The target is a bacterial DUF2007 domain-containing protein, and the sequence used here may represent just one domain of it.

Target sequence: MRKGSRERWVLLYSAADAMEGNIVLNLLREAGVHAMPRPQGHIYVQWTSPVDILVPQEEMERAQQVLNEAKEAAEPKEGDNGHYGE

The starting design is a 91-residue minibinder: GMKLYEALAKFLEEFKKKPDSDLKEAIDELEQIIDQYDLSPEIRSRLQRAIELMRYFVKAFPKKGDERKARRLLIASIRDFAKSIREIEAQ

Predicted starting complex, target first:
Amino acid sequence: MRKGSRERWVLLYSAADAMEGNIVLNLLREAGVHAMPRPQGHIYVQWTSPVDILVPQEEMERAQQVLNEAKEAAEPKEGDNGHYGE
Amino acid sequence: GMKLYEALAKFLEEFKKKPDSDLKEAIDELEQIIDQYDLSPEIRSRLQRAIELMRYFVKAFPKKGDERKARRLLIASIRDFAKSIREIEAQ
């Protein structure tokens, strides 16, 4: 069942579980992005199953910008592994 | 004692009554509540990751007048936590 080209939903983010996925959804929705979850795992263990976050294709650029801004503050602090140790 | 999902639901109701409360302090209190429960390492790890995401995303909104959005994000996230924990505790 398709509504035509303007309502294609594309994958933006793959969360490891429902707890992570819901927080990302809430962030996107508060930023004005239409976002929808799609569970990937077995339906009997919903909280531990990976969850894809989908957005309309026409909102993908804005959604990615929202995540990129969030990612800048979440930069790994351990990226400096230039030690000569064995 | 109170089950974790009941403690989270109670915390959420009290948090909603305090519209001017500090969001960082609220997240700290949430973490302290969770710390009082004997959780499997897997569940604790997932909750700790979720808490760190909440701290991070709440910081993303405090730019001049966005605190209402950060508060709504936190309220929604705590509600979702309680639901998820209730499902886990029902297994």

The site centres on a target helix in which nonpolar M19, I23, V24 and L27 lie among polar E20, N22, N26 and E30. It is bordered by target loops carrying D17, Y44, W47 and T48, and by a helical stretch from E69 to A74. The binder faces this surface with helices 3 and 4. Binding has not been measured, and all structures and outcomes described here are computed predictions. Each candidate is made from the best design so far and compared with it, and edits always refer to binder residues.

The first candidate carries R46->D in helix 3. The original arginine forms a salt bridge with target D17 and rests against target W47 and T48. In terms of predicted binding, the edit makes the binder far inferior to the starting design. The variant cannot be placed reliably on the target. A likely reason is that aspartate puts a negative charge near D17 while giving up the long side chain that reaches W47.

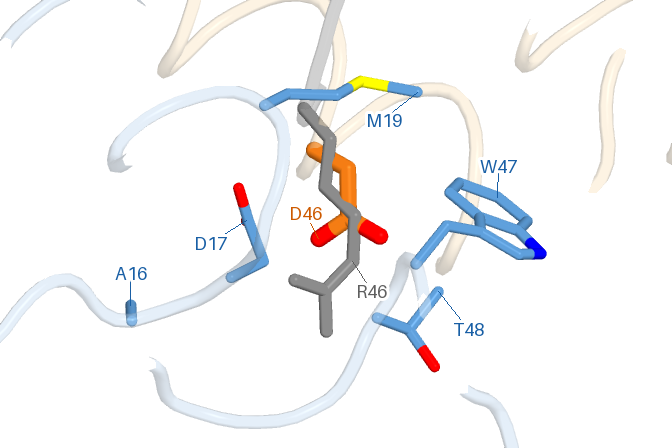
R46->D near target D17, W47 and T48, with the old side chain in gray, the new one in orange and target residues in blue. Only one of the repeated predictions is pictured each time, with dashes for its possible hydrogen bonds; the text goes by what most predictions agree on, which may be fewer bonds.

Q91->G changes the binder's C-terminal residue, which only grazes target Y44 and W47. The variant is expected to bind on par with the starting design and is not carried forward. Glycine makes no lasting contact, suggesting that the glutamine side chain contributes little.

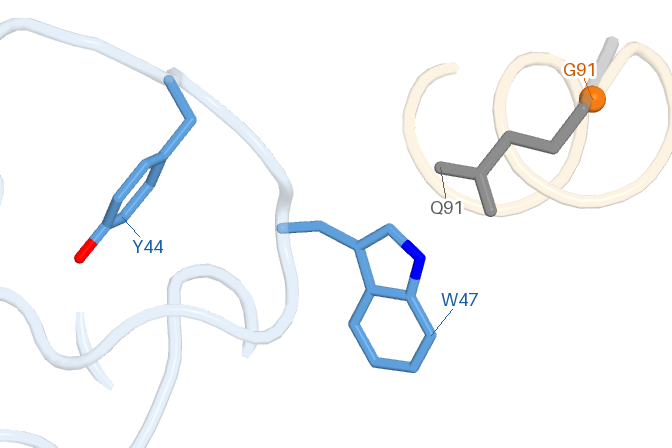
Q91->G beside target Y44 and W47.

F57->L/D80->E alters both interface helices. In helix 3, F57 sits among target I23, V24, L27 and A70; in helix 4, D80 lies against target N22 and hydrogen-bonds to target N26. The pair compromises predicted affinity, and no dependable binding arrangement emerges. Leucine may fill the nonpolar patch less well than a ring, or the longer glutamate may misalign the hydrogen bond, but the two effects cannot be separated.

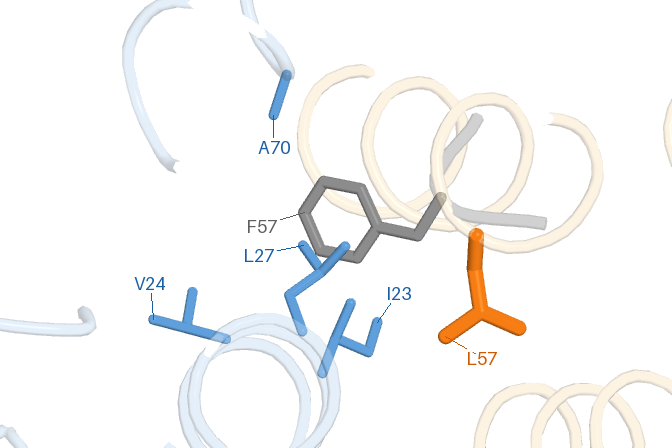
F57->L among target I23, V24, L27 and A70.

A50->Q replaces a helix 3 alanine that lightly brushes target M19 and I23. For modelled binding, this leaves the binder far inferior to the starting design, with no well-defined position on the target. Glutamine plausibly pushes a polar amide into a nonpolar part of the interface, where it would shed water without finding hydrogen-bond partners.

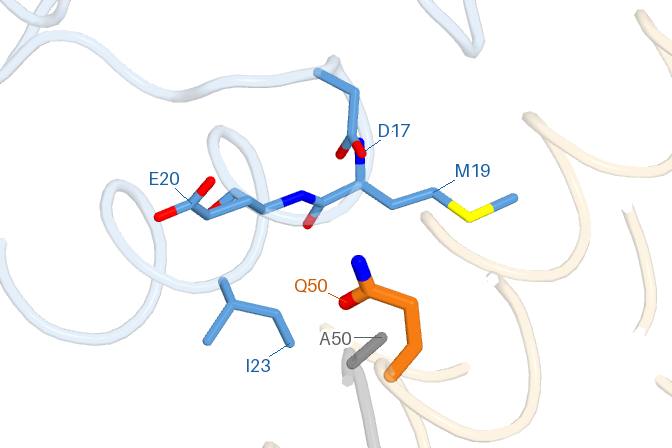
A50->Q with target D17, M19, E20 and I23.

F57->I changes only the phenylalanine that meets target I23, V24, L27 and A70. The variant is predicted to bind more weakly than the starting design, and its placement is too uncertain to assign contacts. Since isoleucine is also hydrophobic, shape probably matters: a shorter, branched side chain may not span this patch as a flat ring does.

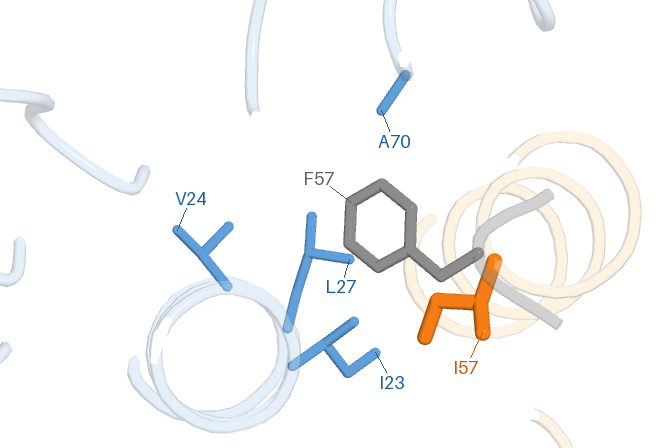
F57->I among target I23, V24, L27 and A70.

R46->F/L47->T edits two neighbours in helix 3. R46 pairs with target D17 and touches target W47 and T48, while L47 leans on target M19. Together the edits reduce computed affinity. F46 lies against target M19 and W47 but cannot form a salt bridge, and T47 makes no steady contact. Binder R49 pairs with D17 instead, yet binder I43, M54 and S77 lose their interactions with target W47, I23 and N26, respectively. The missing charge, the missing leucine or both could be responsible.

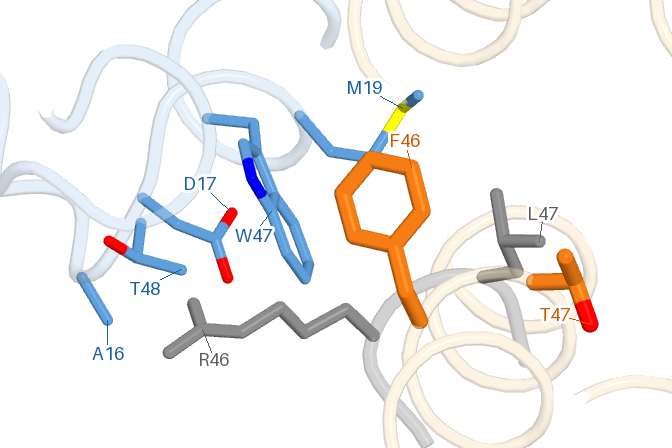
R46->F/L47->T near target D17, M19, W47 and T48.

In F61->Y/K69->Q, the helix 3 phenylalanine originally contacts target L27 and E30, and the helix 4 lysine only just reaches E30. In predicted binding, this candidate is far inferior to the starting design, and the model settles on no clear complex. The added hydroxyl may be hard to accommodate beside L27, or the loss of positive charge near E30 may matter.

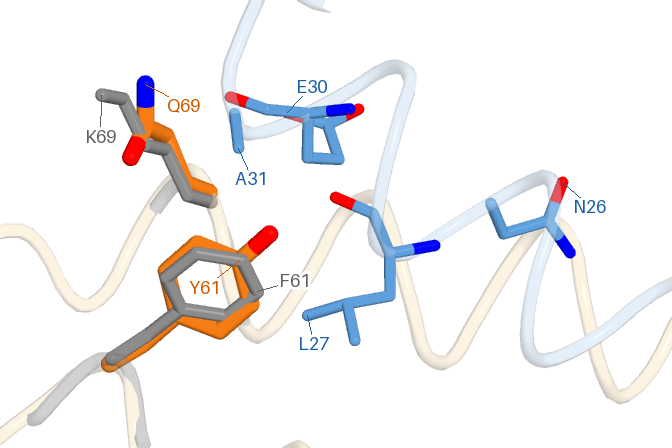
F61->Y/K69->Q, with the variant laid onto the earlier design's pose, near target N26, L27, E30 and A31.

S84->I/E87->I replaces two polar residues in helix 4. S84 touches target M19, and E87 has marginal contact with target Q46. The variant is expected to bind far more strongly than the starting design and becomes the best design so far, so both edits are carried forward. I84 nestles against target A18, M19 and W47, whereas I87 has no persistent contact. The salt bridge between binder R49 and target E20 is lost. Burial of more nonpolar surface by I84 is a plausible explanation, although neither edit is tested alone.

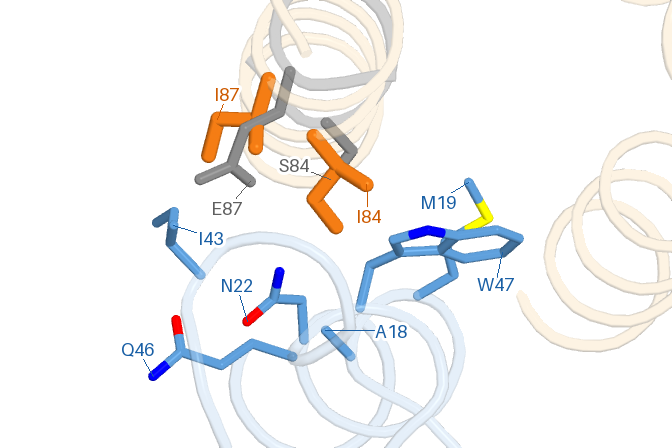
S84->I/E87->I with target A18, M19, N22, Q46 and W47.

L47->A shortens the helix 3 leucine that rests on target M19. The edit severely compromises predicted affinity relative to the best design so far. Alanine does not keep up the contact, and the binder shifts: its I43 leaves target W47, and its R46 no longer lies against target D17 or W47. New contacts, including binder K59 with target A73 and A74, do not appear to compensate. The bulk of leucine probably helps seat this end of the helix.

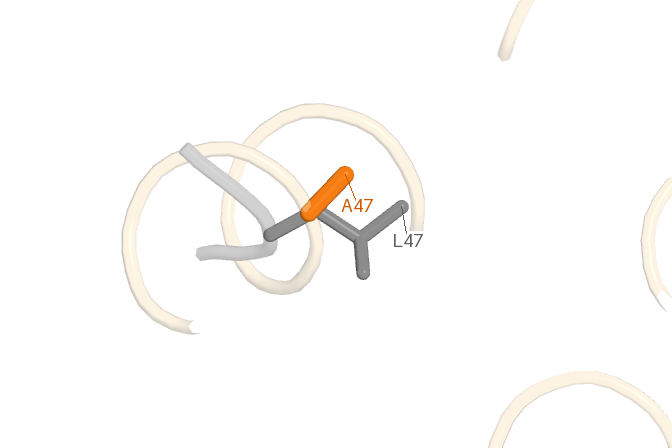
L47->A, with the old binder laid onto the new pose and no target residue close enough to be drawn.

L73->H replaces a helix 4 leucine lying against target N26. In terms of modelled binding, the result is far inferior to the best design so far. Histidine still touches N26 and adds a hydrogen bond to target E30, but the binder moves. Despite some new contacts, its I43 and R46 lose target W47, and its F61 loses target L27. The local polar gain seems to come at the expense of packing elsewhere.

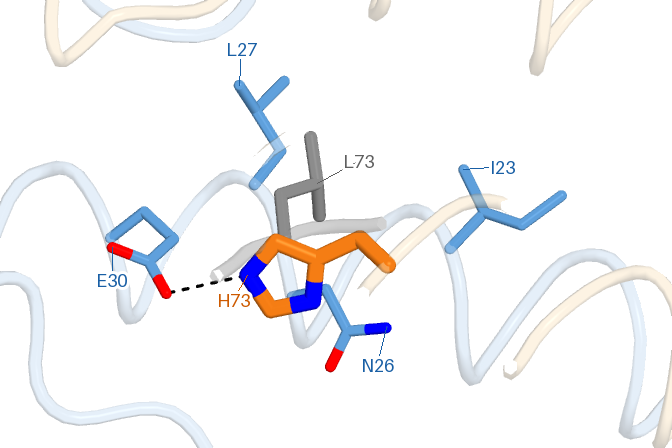
L73->H near target I23, N26, L27 and E30.

M54->I/S77->A changes a helix 3 methionine that contacts target I23 and a helix 4 serine that hydrogen-bonds to target N26. The variant is predicted to bind far more weakly than the best design so far. I54 still meets I23, which A77 only skims. Target N26 loses its hydrogen bonds to both binder position 77 and binder D80, the latter now bonding to target N22. Leaving N26 without these partners may explain the decline, though the branched isoleucine could also contribute.

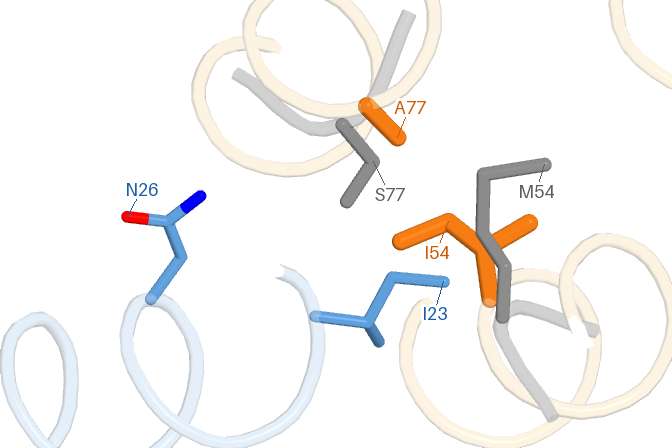
M54->I/S77->A with target I23 and N26.

A50->M enlarges the helix 3 alanine, which in the best design so far sits against target M19. The edit leaves predicted affinity about the same and is not kept. Methionine reaches both M19 and I23 of the target. The binder shifts, so that its R49 engages target Y13 and E20 while its I43 and R46 come away from target W47. Gains and losses may cancel. The contrast with glutamine suggests that polarity is more troublesome here than size, although the two edits are made in different backgrounds.

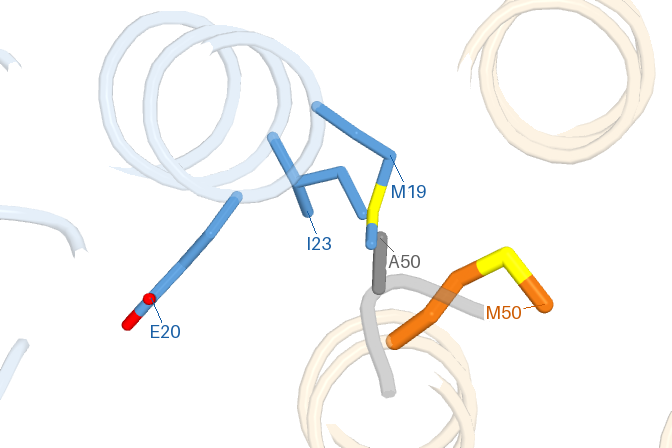
A50->M beside target M19, E20 and I23.

A60->I/F81->Y edits a helix 3 alanine touching target A70 and a helix 4 phenylalanine touching target I23. For computed binding, the pair makes the binder far inferior to the best design so far. I60 merely brushes target L27, while Y81 hydrogen-bonds to target D17 and rests on target M19. Binder F57 loses target V24 and A70, and binder A50 loses M19. Either the extra bulk at position 60 or the new hydroxyl at position 81 could be disturbing the nonpolar centre.

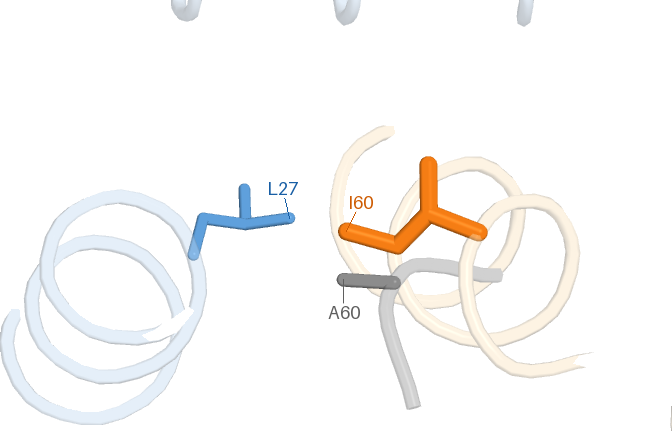
A60->I near target L27, with the old binder laid onto the new pose.

P62->L replaces a helix 3 proline that has no regular contact with the target. The variant is expected to bind more strongly than the best design so far and takes its place, so the edit is carried forward. Leucine does not engage the target either, but nearby binder K64 gains a salt bridge with target E69, while binder L53 and A76 lose contact with target E20 and N26, respectively. The effect is presumably indirect. Proline lacks the backbone amide hydrogen that a helix uses for hydrogen bonding, and replacing it may let this segment adopt a more regular shape.

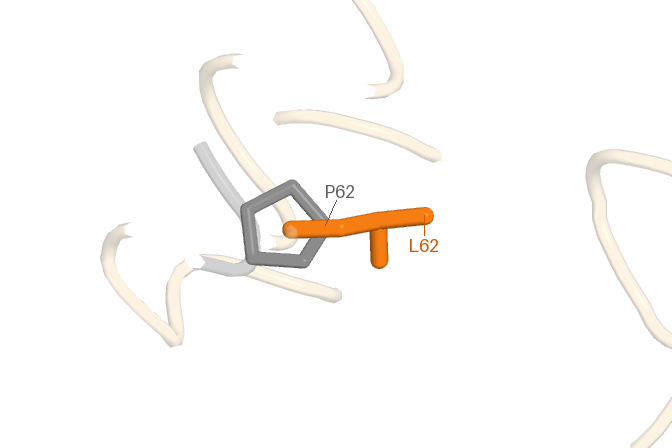
P62->L, with no target residue close enough to be drawn.

In K63->R/S77->N, the helix 3 lysine originally lies against target A73, and the helix 4 serine hydrogen-bonds to target N26. The edits have little effect on predicted affinity and are not retained. R63 keeps the A73 contact, and N77 keeps the N26 hydrogen bond while also touching target I23. This is consistent with position 77 needing a small polar side chain, though not necessarily serine.

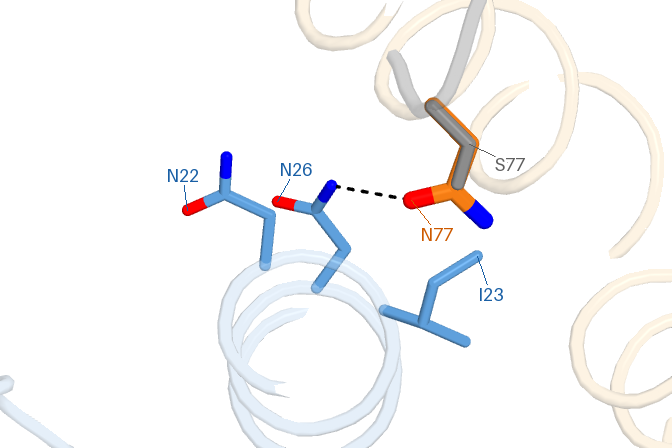
S77->N with target N22, I23 and N26.

F57->H puts a different ring in the helix 3 position that contacts target I23, V24, L27 and A70. In terms of predicted binding, the candidate is on par with the best design so far, which stays unchanged. Histidine retains L27 and A70, gives up I23 and V24, and both touches and hydrogen-bonds to target Y84. Binder R49 also regains its salt bridge with target E20. Taken with the earlier leucine and isoleucine variants, this suggests that a flat aromatic ring suits the position, with polar contacts perhaps offsetting histidine's smaller nonpolar surface.

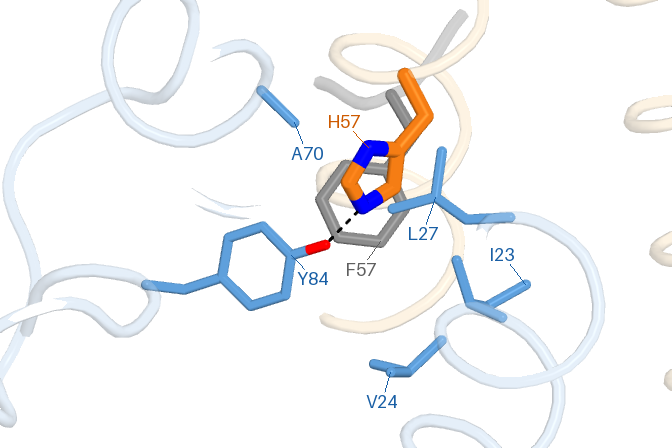
F57->H among target I23, V24, L27, A70 and Y84.

D22->P/K63->R changes a binder loop aspartate with no stable target contact, along with the helix 3 lysine that touches target A73. The variant is expected to bind about as well as the best design so far and is not adopted. P22 stays out of contact and R63 still meets A73, so the interface appears largely unaffected.

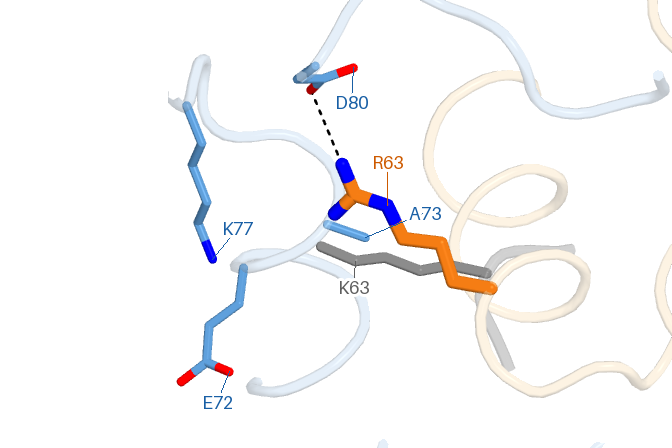
K63->R near target E72, A73, K77 and D80.

The best design overall carries P62->L/S84->I/E87->I. Its interface is modelled with confidence, and it is predicted to bind far more strongly than the starting design.

Final sequence: GMKLYEALAKFLEEFKKKPDSDLKEAIDELEQIIDQYDLSPEIRSRLQRAIELMRYFVKAFLKKGDERKARRLLIASIRDFAKIIRIIEAQ

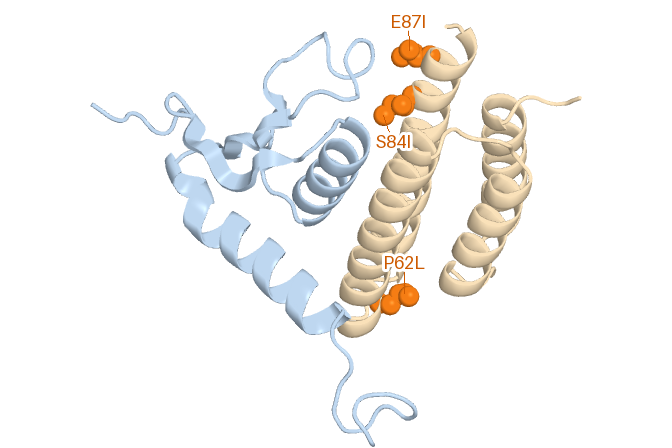
The final complex, with the target in pale blue, the binder in pale orange and the side chains that differ from the start as orange spheres.

The predictions favor a binder that covers the target's nonpolar strip with closely fitting side chains. At one end, binder L47, A50 and I84 surround target M19, and binder I43, I84 and I88 meet target W47. Position 47 appears to need the bulk of leucine, and position 50 a nonpolar side chain. Isoleucines at binder positions 84 and 87 are favored as a pair, with I87 touching target Y44 in the final model. Further along, binder L53, M54 and F81 cover target I23, and binder F57 and F61 cover target L27, with an aromatic ring preferred at position 57.

Around this strip, the favored design supplies positive partners for the target's acids: binder R46 for D17, R72 for E30 and K64 for E69. It also hydrogen-bonds to target N26 through binder D80 and a small polar residue at position 77, and it has leucine in place of proline at position 62 in helix 3. The predictions argue against a negative charge at binder position 46, alanine at 47, a polar amide at 50, a branched aliphatic residue at 57 and histidine at 73. Tyrosine at 61 or 81, isoleucine at 54 or 60 and alanine at 77 are also suspect, although each appears only alongside another edit. In these models, a new hydrogen bond brings no net gain when it comes with the loss of existing nonpolar packing.